# Antibody Fv design against a Burkholderiales general stress protein

Target, general stress protein from Burkholderiales: MNKTVTDSTEARSTLWDLIKDIRFAMFTTRHDNGHLHSRPMTTQNSKLDEDQNLWFFMSRKGDPVADFEAEPNVNVSYADTGADSYVSVSGTAAVVDDLAKKQQLWSKMAEAWFPGGVTDPDLALVRVKITHANYWDVKESKVVQLFKMAKAAITGQPPTDLGEHGEIRMN

Starting Fv, numbered sequentially along each chain: VH: QVQLQESGPGLVKPSQTLSLTCTVSAYSITGGDDWNWIRQHPGKGLEWIGYIDPFGLTAYNPSLKSRVTISRDTSKNQFSLKLSSVTAADTAVYYCARSAFRGPFDSWGQGTTLTVSS VL: DIQMTQSPSSLSASVGDRVTITCRASQNVDDYVAWYQQKPGKVPKPLIYSASKLQSGVPSRFSGSGSGTDFTLTISSLQPEDVATYFCHQSDKTGDTFGAGTKLELK

Here is the predicted structure of the unmutated complex.
Amino acid sequence: MNKTVTDSTEARSTLWDLIKDIRFAMFTTRHDNGHLHSRPMTTQNSKLDEDQNLWFFMSRKGDPVADFEAEPNVNVSYADTGADSYVSVSGTAAVVDDLAKKQQLWSKMAEAWFPGGVTDPDLALVRVKITHANYWDVKESKVVQLFKMAKAAITGQPPTDLGEHGEIRMN
Amino acid sequence: QVQLQESGPGLVKPSQTLSLTCTVSAYSITGGDDWNWIRQHPGKGLEWIGYIDPFGLTAYNPSLKSRVTISRDTSKNQFSLKLSSVTAADTAVYYCARSAFRGPFDSWGQGTTLTVSS
Amino acid sequence: DIQMTQSPSSLSASVGDRVTITCRASQNVDDYVAWYQQKPGKVPKPLIYSASKLQSGVPSRFSGSGSGTDFTLTISSLQPEDVATYFCHQSDKTGDTFGAGTKLELK
Repeated sequence: MNKTVTDSTEARSTLWDLIKDIRFAMFTTRHDNGHLHSRPMTTQNSKLDEDQNLWFFMSRKGDPVADFEAEPNVNVSYADTGADSYVSVSGTAAVVDDLAKKQQLWSKMAEAWFPGGVTDPDLALVRVKITHANYWDVKESKVVQLFKMAKAAITGQPPTDLGEHGEIRMN
Repeated sequence: QVQLQESGPGLVKPSQTLSLTCTVSAYSITGGDDWNWIRQHPGKGLEWIGYIDPFGLTAYNPSLKSRVTISRDTSKNQFSLKLSSVTAADTAVYYCARSAFRGPFDSWGQGTTLTVSS
Repeated sequence: DIQMTQSPSSLSASVGDRVTITCRASQNVDDYVAWYQQKPGKVPKPLIYSASKLQSGVPSRFSGSGSGTDFTLTISSLQPEDVATYFCHQSDKTGDTFGAGTKLELK
């Protein structure tokens, strides 16, 4: 059995189960002054598809968009302090011009932030293509690397350079 | 345990503005949950009116949006509903309720009956 | 606007019966569906959230299933205290919507 395919499907399902009920993630960008800036963002996905993208709505003119248009590497960090569960997602961010996708992702939460709707000129649809993800489950004393990306992960080759997935006790 | 209590008039005349207040105890309305207004018409189902989120932003039922305002007073731990230009169709039991992100309405007030009658 | 079509509108069943109530969403709502129980003169209480997760303190004879557009609430063995009106509810899209309700009575 090819475990890479099974592991990838299980990794996506596990990641989504960990983050889907967390209202705010800290979205971290590199600002032009060289510092990392973080702000709360809500993940807009209804599920995590095979393309492994996280979706966000943001102000088109805000600092996060300016930051990742200059430096697309970002981090999205999730914390559920009630469950003692924490997730770190690394990826590359881009603004996507796709009205159909905006409509697909639209919700009452998006309406509250952008009352002008899917055609609001200040509304940016932002895609984060996941390149790396880890989670920590303190109650289960588990640390799991969900995704690893080879240094040439965009080529689609198996990740043979990243070493092994493992669990690390938190303490 | 979070507790919610609606207050307001029981009777309102047509064309007036309904004003209801929900007082929340044992939990802060800025604590990360959504604060909702829901109504139930006599002998019928439930209708979501709208909510106010932890940041004070609102979303409303599209069918009511032109007549609805939800606001809050964080110093009193209260949130309020105003529904303008009421008609007999607005006669219902009005509930306030809490919801967590992508969760159900897990805490409800006892409800307050509003009758619109001349 | 997403409509939740709930059926049946009423039913009668005997103690010990398996009861099934269904809801169909007019669009895909993934698993953002909840079920509520409302007894006469009382406020609604949540039973099920995320389509299949049991709310704390709810008896295990209640279960939910489904995803996408078709959802089911099941009572595995009806008890006398389960006489109530049951509502489904979606929260995935703009504006929460509820089914019209199912009135459950004892035979």

All structures and binding effects described here were predicted by computation, and none was measured.

## The VH loops and neighbouring VL positions

Against the starting design, which served as the first template, VH R102K was predicted to leave binding about unchanged. In CDR-H3, Arg102 had hydrogen-bonded to the target backbone at Lys20, Thr43 and Asn45. Lysine kept only the bond to Lys20, and VL Asp30 also lost its bond to target Ser46. A long, positively charged side chain may have sufficed here without arginine's wider hydrogen-bond network. The replacement was not kept.

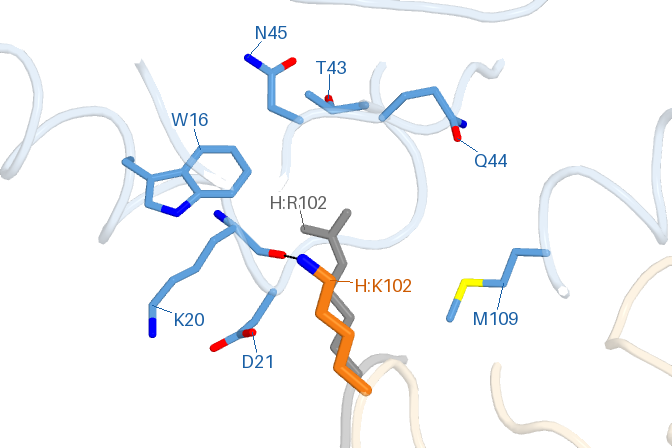
VH R102K near target Lys20, Thr43 and Asn45, with the old side chain in gray, the new one in orange and target residues in blue. Throughout, dashed lines are the polar contacts of just the one model drawn; the discussion ignores those that don't recur across predictions.

The next mutant was modified through VH D34W/L57Y, and its predicted affinity fell sharply. Asp34 in CDR-H1 had formed a salt bridge with target Arg23, while Leu57 in CDR-H2 had rested against target Ala112 and Trp113. The mutant could not be placed reliably on the target and was dropped. Loss of the charge pair and crowding by the larger rings were both plausible causes.

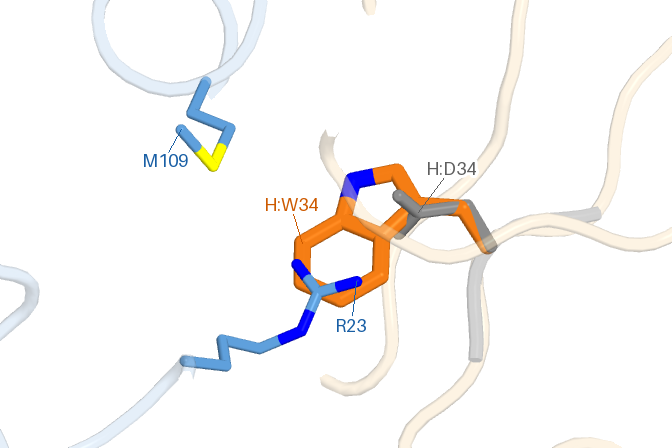
VH D34W near target Arg23 and Met109, with the mutant laid onto the template's pose.

With VH F101V and VL D92V/T94Q in place, the target was predicted to be engaged far worse than by the template. Phe101 in CDR-H3 had lain across target Asp21, Ile22, Arg23, Thr42 and Met109. In CDR-L3, Asp92 had only grazed target Ser46 and Ser107, and Thr94 had sat against target Trp106 and Ser107. No dependable binding mode emerged. Valine was probably too small to replace the aromatic ring, although the VL replacements may have contributed.

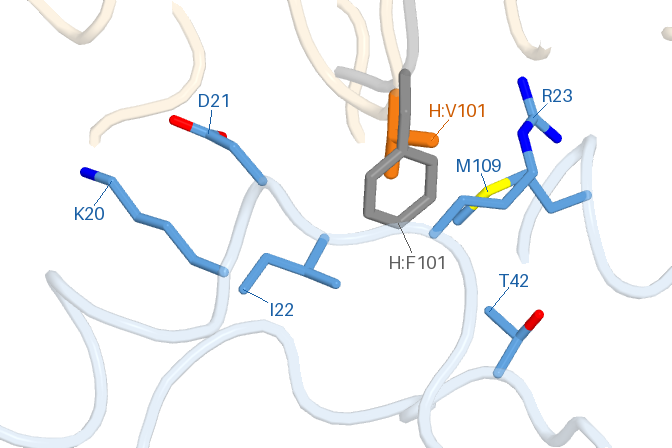
VH F101V among target Asp21, Ile22, Arg23, Thr42 and Met109.

Introduced into the same template, VH A59F was a setback for predicted binding. Ala59 in CDR-H2 had fitted against a target helix at Lys108, Glu111 and Ala112. Phenylalanine exchanged the Glu111 contact for one with Met109. Elsewhere, VH Trp48 came away from target Lys108, VH Phe55 left target Trp113, and VL Asp30 lost its bond to target Ser46. These losses suggested that the ring found room only by unsettling the surrounding interface.

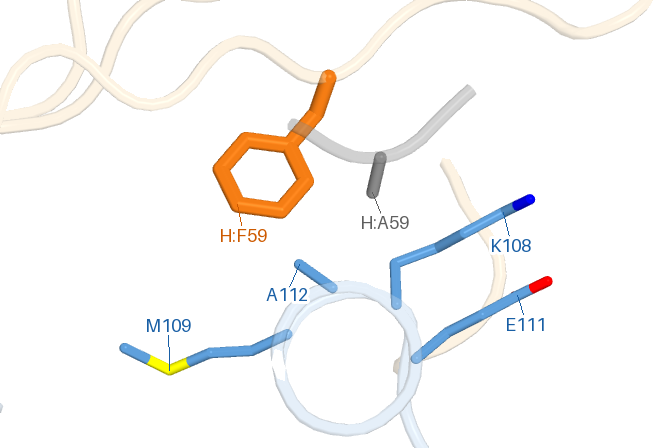
VH A59F beside target Lys108, Met109, Glu111 and Ala112.

In the case of VL V33L/K93G/G95Q, affinity was expected to stay roughly where it was. Position 33 in CDR-L1 made no lasting target contact as either valine or leucine. In CDR-L3, Lys93 had hydrogen-bonded to the backbone of target Gln104, whereas Gly93 bonded through its own backbone to that of target Lys108, an interaction that needs no side chain. Gly95 had merely brushed Lys108, and Gln95 found no steady partner. The starting design remained the template.

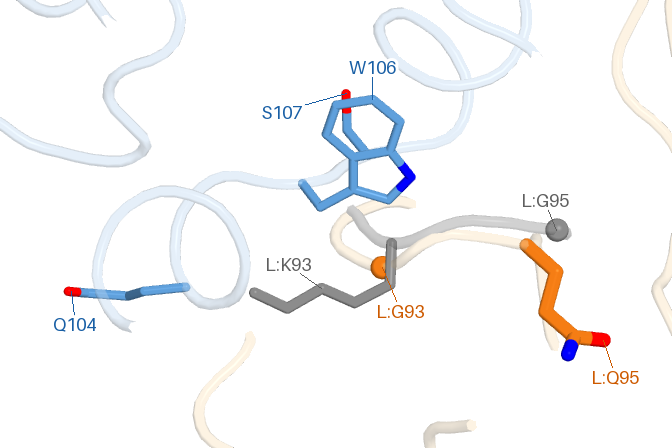
VL K93G/G95Q near target Gln104, Trp106 and Ser107.

## Around target Lys20 and Arg23

Carrying VH D34L and VL D30P, the binder formed a modelled interaction far weaker than the template's. Leucine is close to aspartate in size but cannot form the salt bridge to target Arg23. In CDR-L1, proline removed the side chain that had hydrogen-bonded to target Ser46, and may also have constrained the loop. The predicted complex was too uncertain to show new contacts, and the two effects could not be separated.

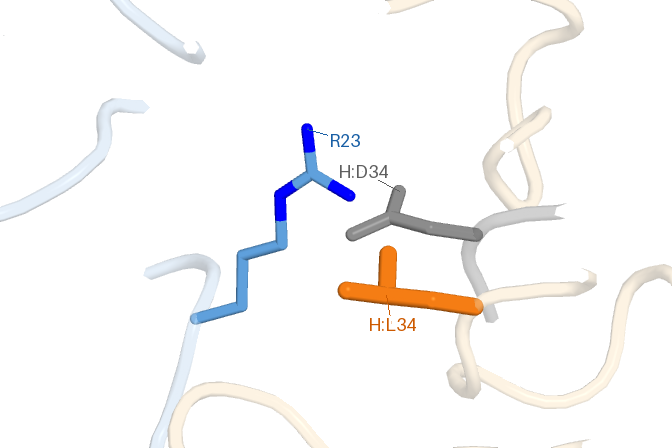
VH D34L next to target Arg23.

Against the template, VH Y51N/F101P was predicted to make a much poorer binder. Tyr51 in CDR-H2 had leaned on target Lys108 and hydrogen-bonded to its backbone, and Phe101 had covered the target patch around Arg23, Thr42 and Met109. The mutant had no well-defined position on the target. Removing both aromatic rings probably cost much buried surface, and proline may have reshaped CDR-H3.

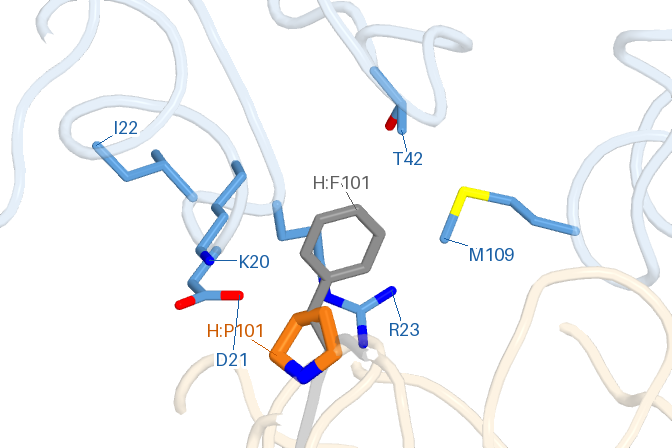
VH F101P facing target Asp21, Ile22, Arg23, Thr42 and Met109.

The binder was next altered through VH D34Q/D53Y and VL D31I, and its computed affinity dropped steeply. VH Asp34 had paired with target Arg23, and VL Asp31 in CDR-L1 with target Lys20. VH Asp53 in CDR-H2 had only skimmed target Ala112 and Trp113. No trustworthy complex was obtained. Neither glutamine nor isoleucine can form a salt bridge, so lost charge complementarity was a likely cause, perhaps compounded by tyrosine's bulk.

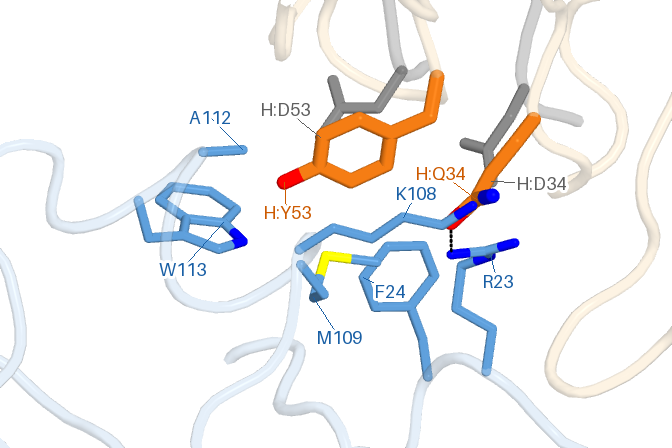
VH D34Q/D53Y with target Arg23, Phe24, Ala112 and Trp113.

With VH D34T/L57T/R102L in place, modelled engagement of the target was far worse than the template's, and the binder's placement was unresolved. Thr34 lacked the charge that had paired with target Arg23, Thr57 offered less nonpolar surface to target Ala112 and Trp113, and the Leu102 side chain could not hydrogen-bond to the target backbone. Every mutant that removed the acid at VH 34 fared badly, which pointed to a need for that charge, although each carried other replacements too.

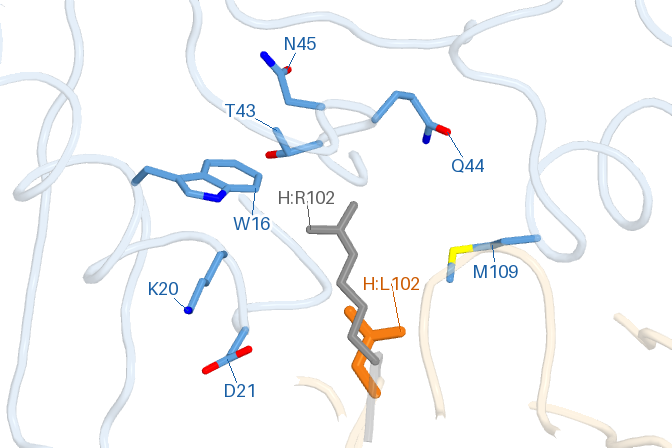
VH R102L near target Lys20, Thr43, Gln44 and Asn45.

## The VL loops and the adjoining VH surface

Introduced into the template, still the starting design, VL D92H was an improvement for predicted binding. Asp92 had scarcely reached target Ser46 and Ser107, whereas histidine settled against Ser46. Its neighbour, VL Lys93, gained a hydrogen bond to the backbone of target Gln44 and contacts with target Leu105 and Ser107. A largely neutral ring apparently seated CDR-L3 better than the short acid had. This mutant became the template.

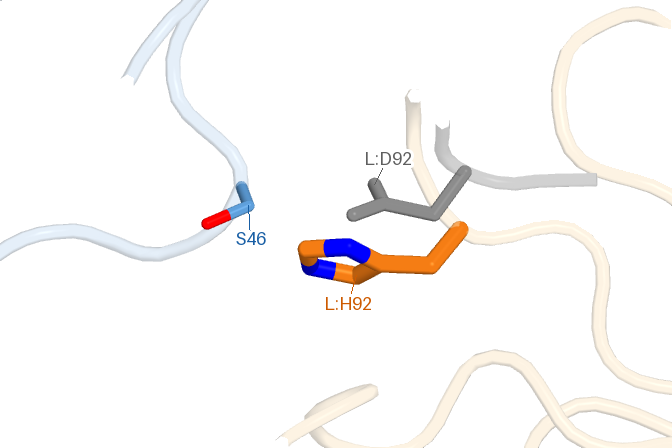
VL D92H beside target Ser46.

Given VH F101Q and VL K93W, affinity was expected to decrease greatly. Glutamine put a flexible, polar group where Phe101 had spanned the target surface from Arg23 to Met109. Tryptophan put a bulky ring where Lys93 had reached target Gln44, Leu105 and Ser107. No reliable arrangement of the complex was found. Valine, proline and glutamine at VH 101 had all accompanied large losses, suggesting that the phenyl ring mattered, though none was tested alone.

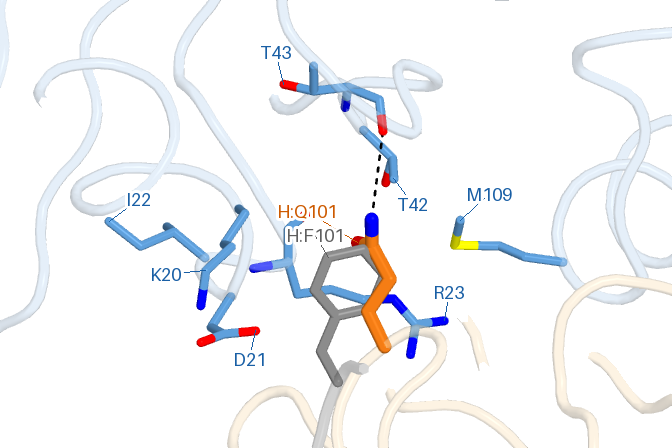
VH F101Q among target Asp21, Ile22, Arg23, Thr42 and Met109.

Carrying VL Y32H/K93G, the binder formed a predicted interaction stronger than the template's. Tyr32 in CDR-L1 had lain against target Ser46 and bonded to its backbone, while His32 made no persistent contact. Gly93 gave up the lysine's contacts with target Gln44, Leu105 and Ser107 but kept the backbone bond to target Lys108. VL Asp30 gained packing against target Ser46 as VL His92 lost it, and VL Thr94 picked up target Ser107.

These contacts did not readily explain the gain, and K93G had earlier been part of a neutral mutant, so neither replacement could take the credit. Both passed into the new template.

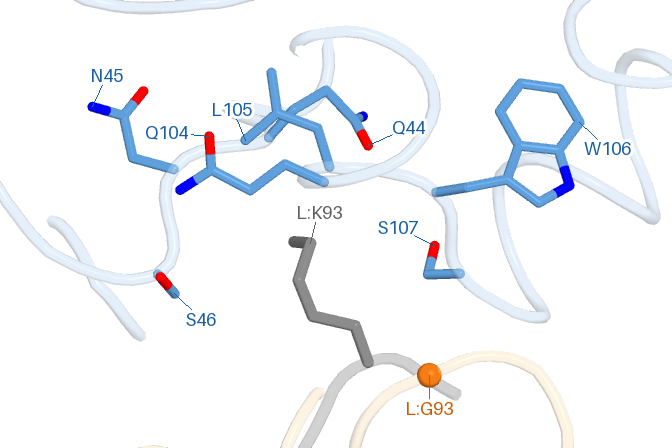
VL K93G near target Gln44, Gln104, Leu105 and Ser107.

Against that template, VH D34E with VL D30Y/H32Y was predicted to give a better binder. VH Glu34 kept the salt bridge to target Arg23 with a longer side chain. VL Tyr30 rested on target Gln104, whereas Asp30 had bonded to Ser46. The restored VL Tyr32, unlike the histidine, lay against target Ser46 and hydrogen-bonded to the backbone of Gln104.

The binder also shifted on the target. VH Phe101 traded target Asp21 and Ile22 for Gln44 and Ser107, VH Arg102 gained a bond to the Gln44 backbone, and VH framework residue Lys65 lost its salt bridge to target Glu111. The tyrosines may have helped span the target's Ser46 loop and Gln104 helix while glutamate preserved the charge pair, but no single contribution was isolated. All three replacements were carried forward.

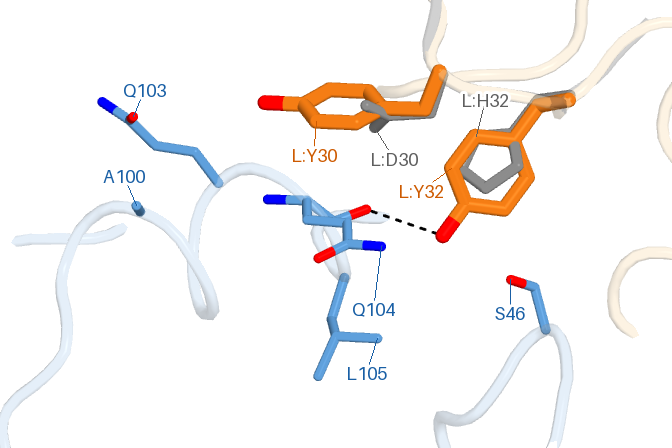
VL D30Y/H32Y near target Ser46, Gln103 and Gln104, with the previous binder laid onto the new pose.

The new template was modified through VL G93R, and its predicted affinity fell. Gly93 had bonded backbone to backbone with target Lys108. Arginine lost that bond and made only glancing contact with target Trp106, Ser107 and Lys108. Lysine had been compatible with the same bond in an earlier template, so the shifted binder may have left less room for a long side chain. Glycine was retained.

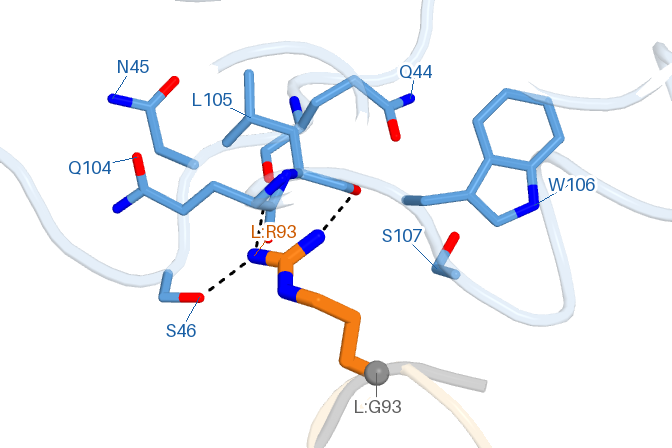
VL G93R near target Gln104, Trp106 and Ser107, with the previous binder laid onto the new pose.

With VH P54L/A59L and VL Q55A in place, the target was predicted to be bound less well than by the template. Pro54 in CDR-H2 had touched target Arg23 and Phe24, but leucine reached only Phe24. Leu59 added target Glu111 to alanine's contact with Lys108, and VL position 55 in CDR-L2 had no stable target contact before or after.

VH Tyr51 gained bonds to the target backbone at Lys108 and Met109, and VL Tyr30 reached target Gln103. However, target Arg23 lost both its salt bridge with VH Glu34 and its packing with VH Phe101. Releasing Arg23 probably outweighed the gains, and the template was kept.

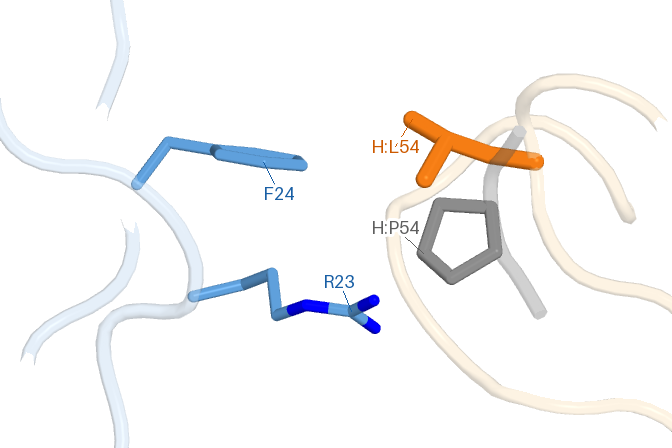
VH P54L beside target Arg23 and Phe24.

## The whole interface

The best design differed from the start by VH D34E and VL D30Y/D92H/K93G. It was predicted to bind far better than the starting Fv, and its interface was modelled with confidence.

Best design: VH: QVQLQESGPGLVKPSQTLSLTCTVSAYSITGGDEWNWIRQHPGKGLEWIGYIDPFGLTAYNPSLKSRVTISRDTSKNQFSLKLSSVTAADTAVYYCARSAFRGPFDSWGQGTTLTVSS VL: DIQMTQSPSSLSASVGDRVTITCRASQNVYDYVAWYQQKPGKVPKPLIYSASKLQSGVPSRFSGSGSGTDFTLTISSLQPEDVATYFCHQSHGTGDTFGAGTKLELK

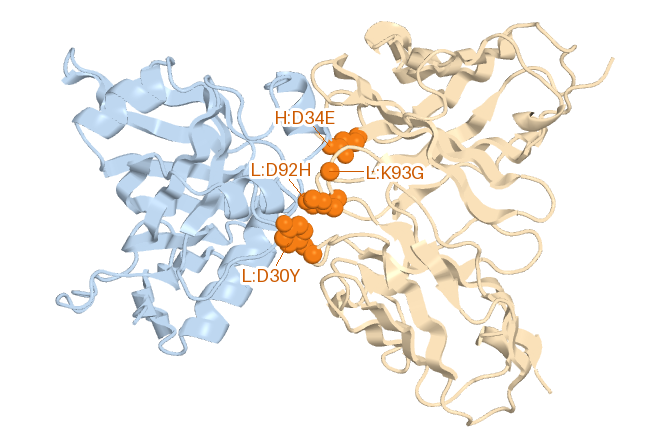
The final complex, with the target in pale blue, the binder in pale orange and side chains that differ from the start as orange spheres.

The predictions favored a binder that held both Arg23 and Lys108 of the target. Arg23 was best served by an acid at VH 34, a hydrogen bond from the VH Gly32 backbone, and packing from VH Pro54 and the aromatic VH Phe101. Lys108 was met by the rings of VH Trp48 and Tyr51, a small VH Ala59, the acid of VL Asp96 and the backbone of VL Gly93. Nearby, hydrophobic VH Phe55 and Leu57 covered target Trp113.

Along the target's Gln44 to Ser46 loop and Gln103 to Leu105 stretch, the models favored a long, basic hydrogen-bond donor at VH 102, histidine over aspartate at VL 92, and tyrosines at VL 30 and 32, which were introduced together with VH Glu34. They argued against bulk at VH 59, against arginine at VL 93 and, on the evidence of combined replacements, against neutralizing VH 34 or removing the aromatic ring at VH 101.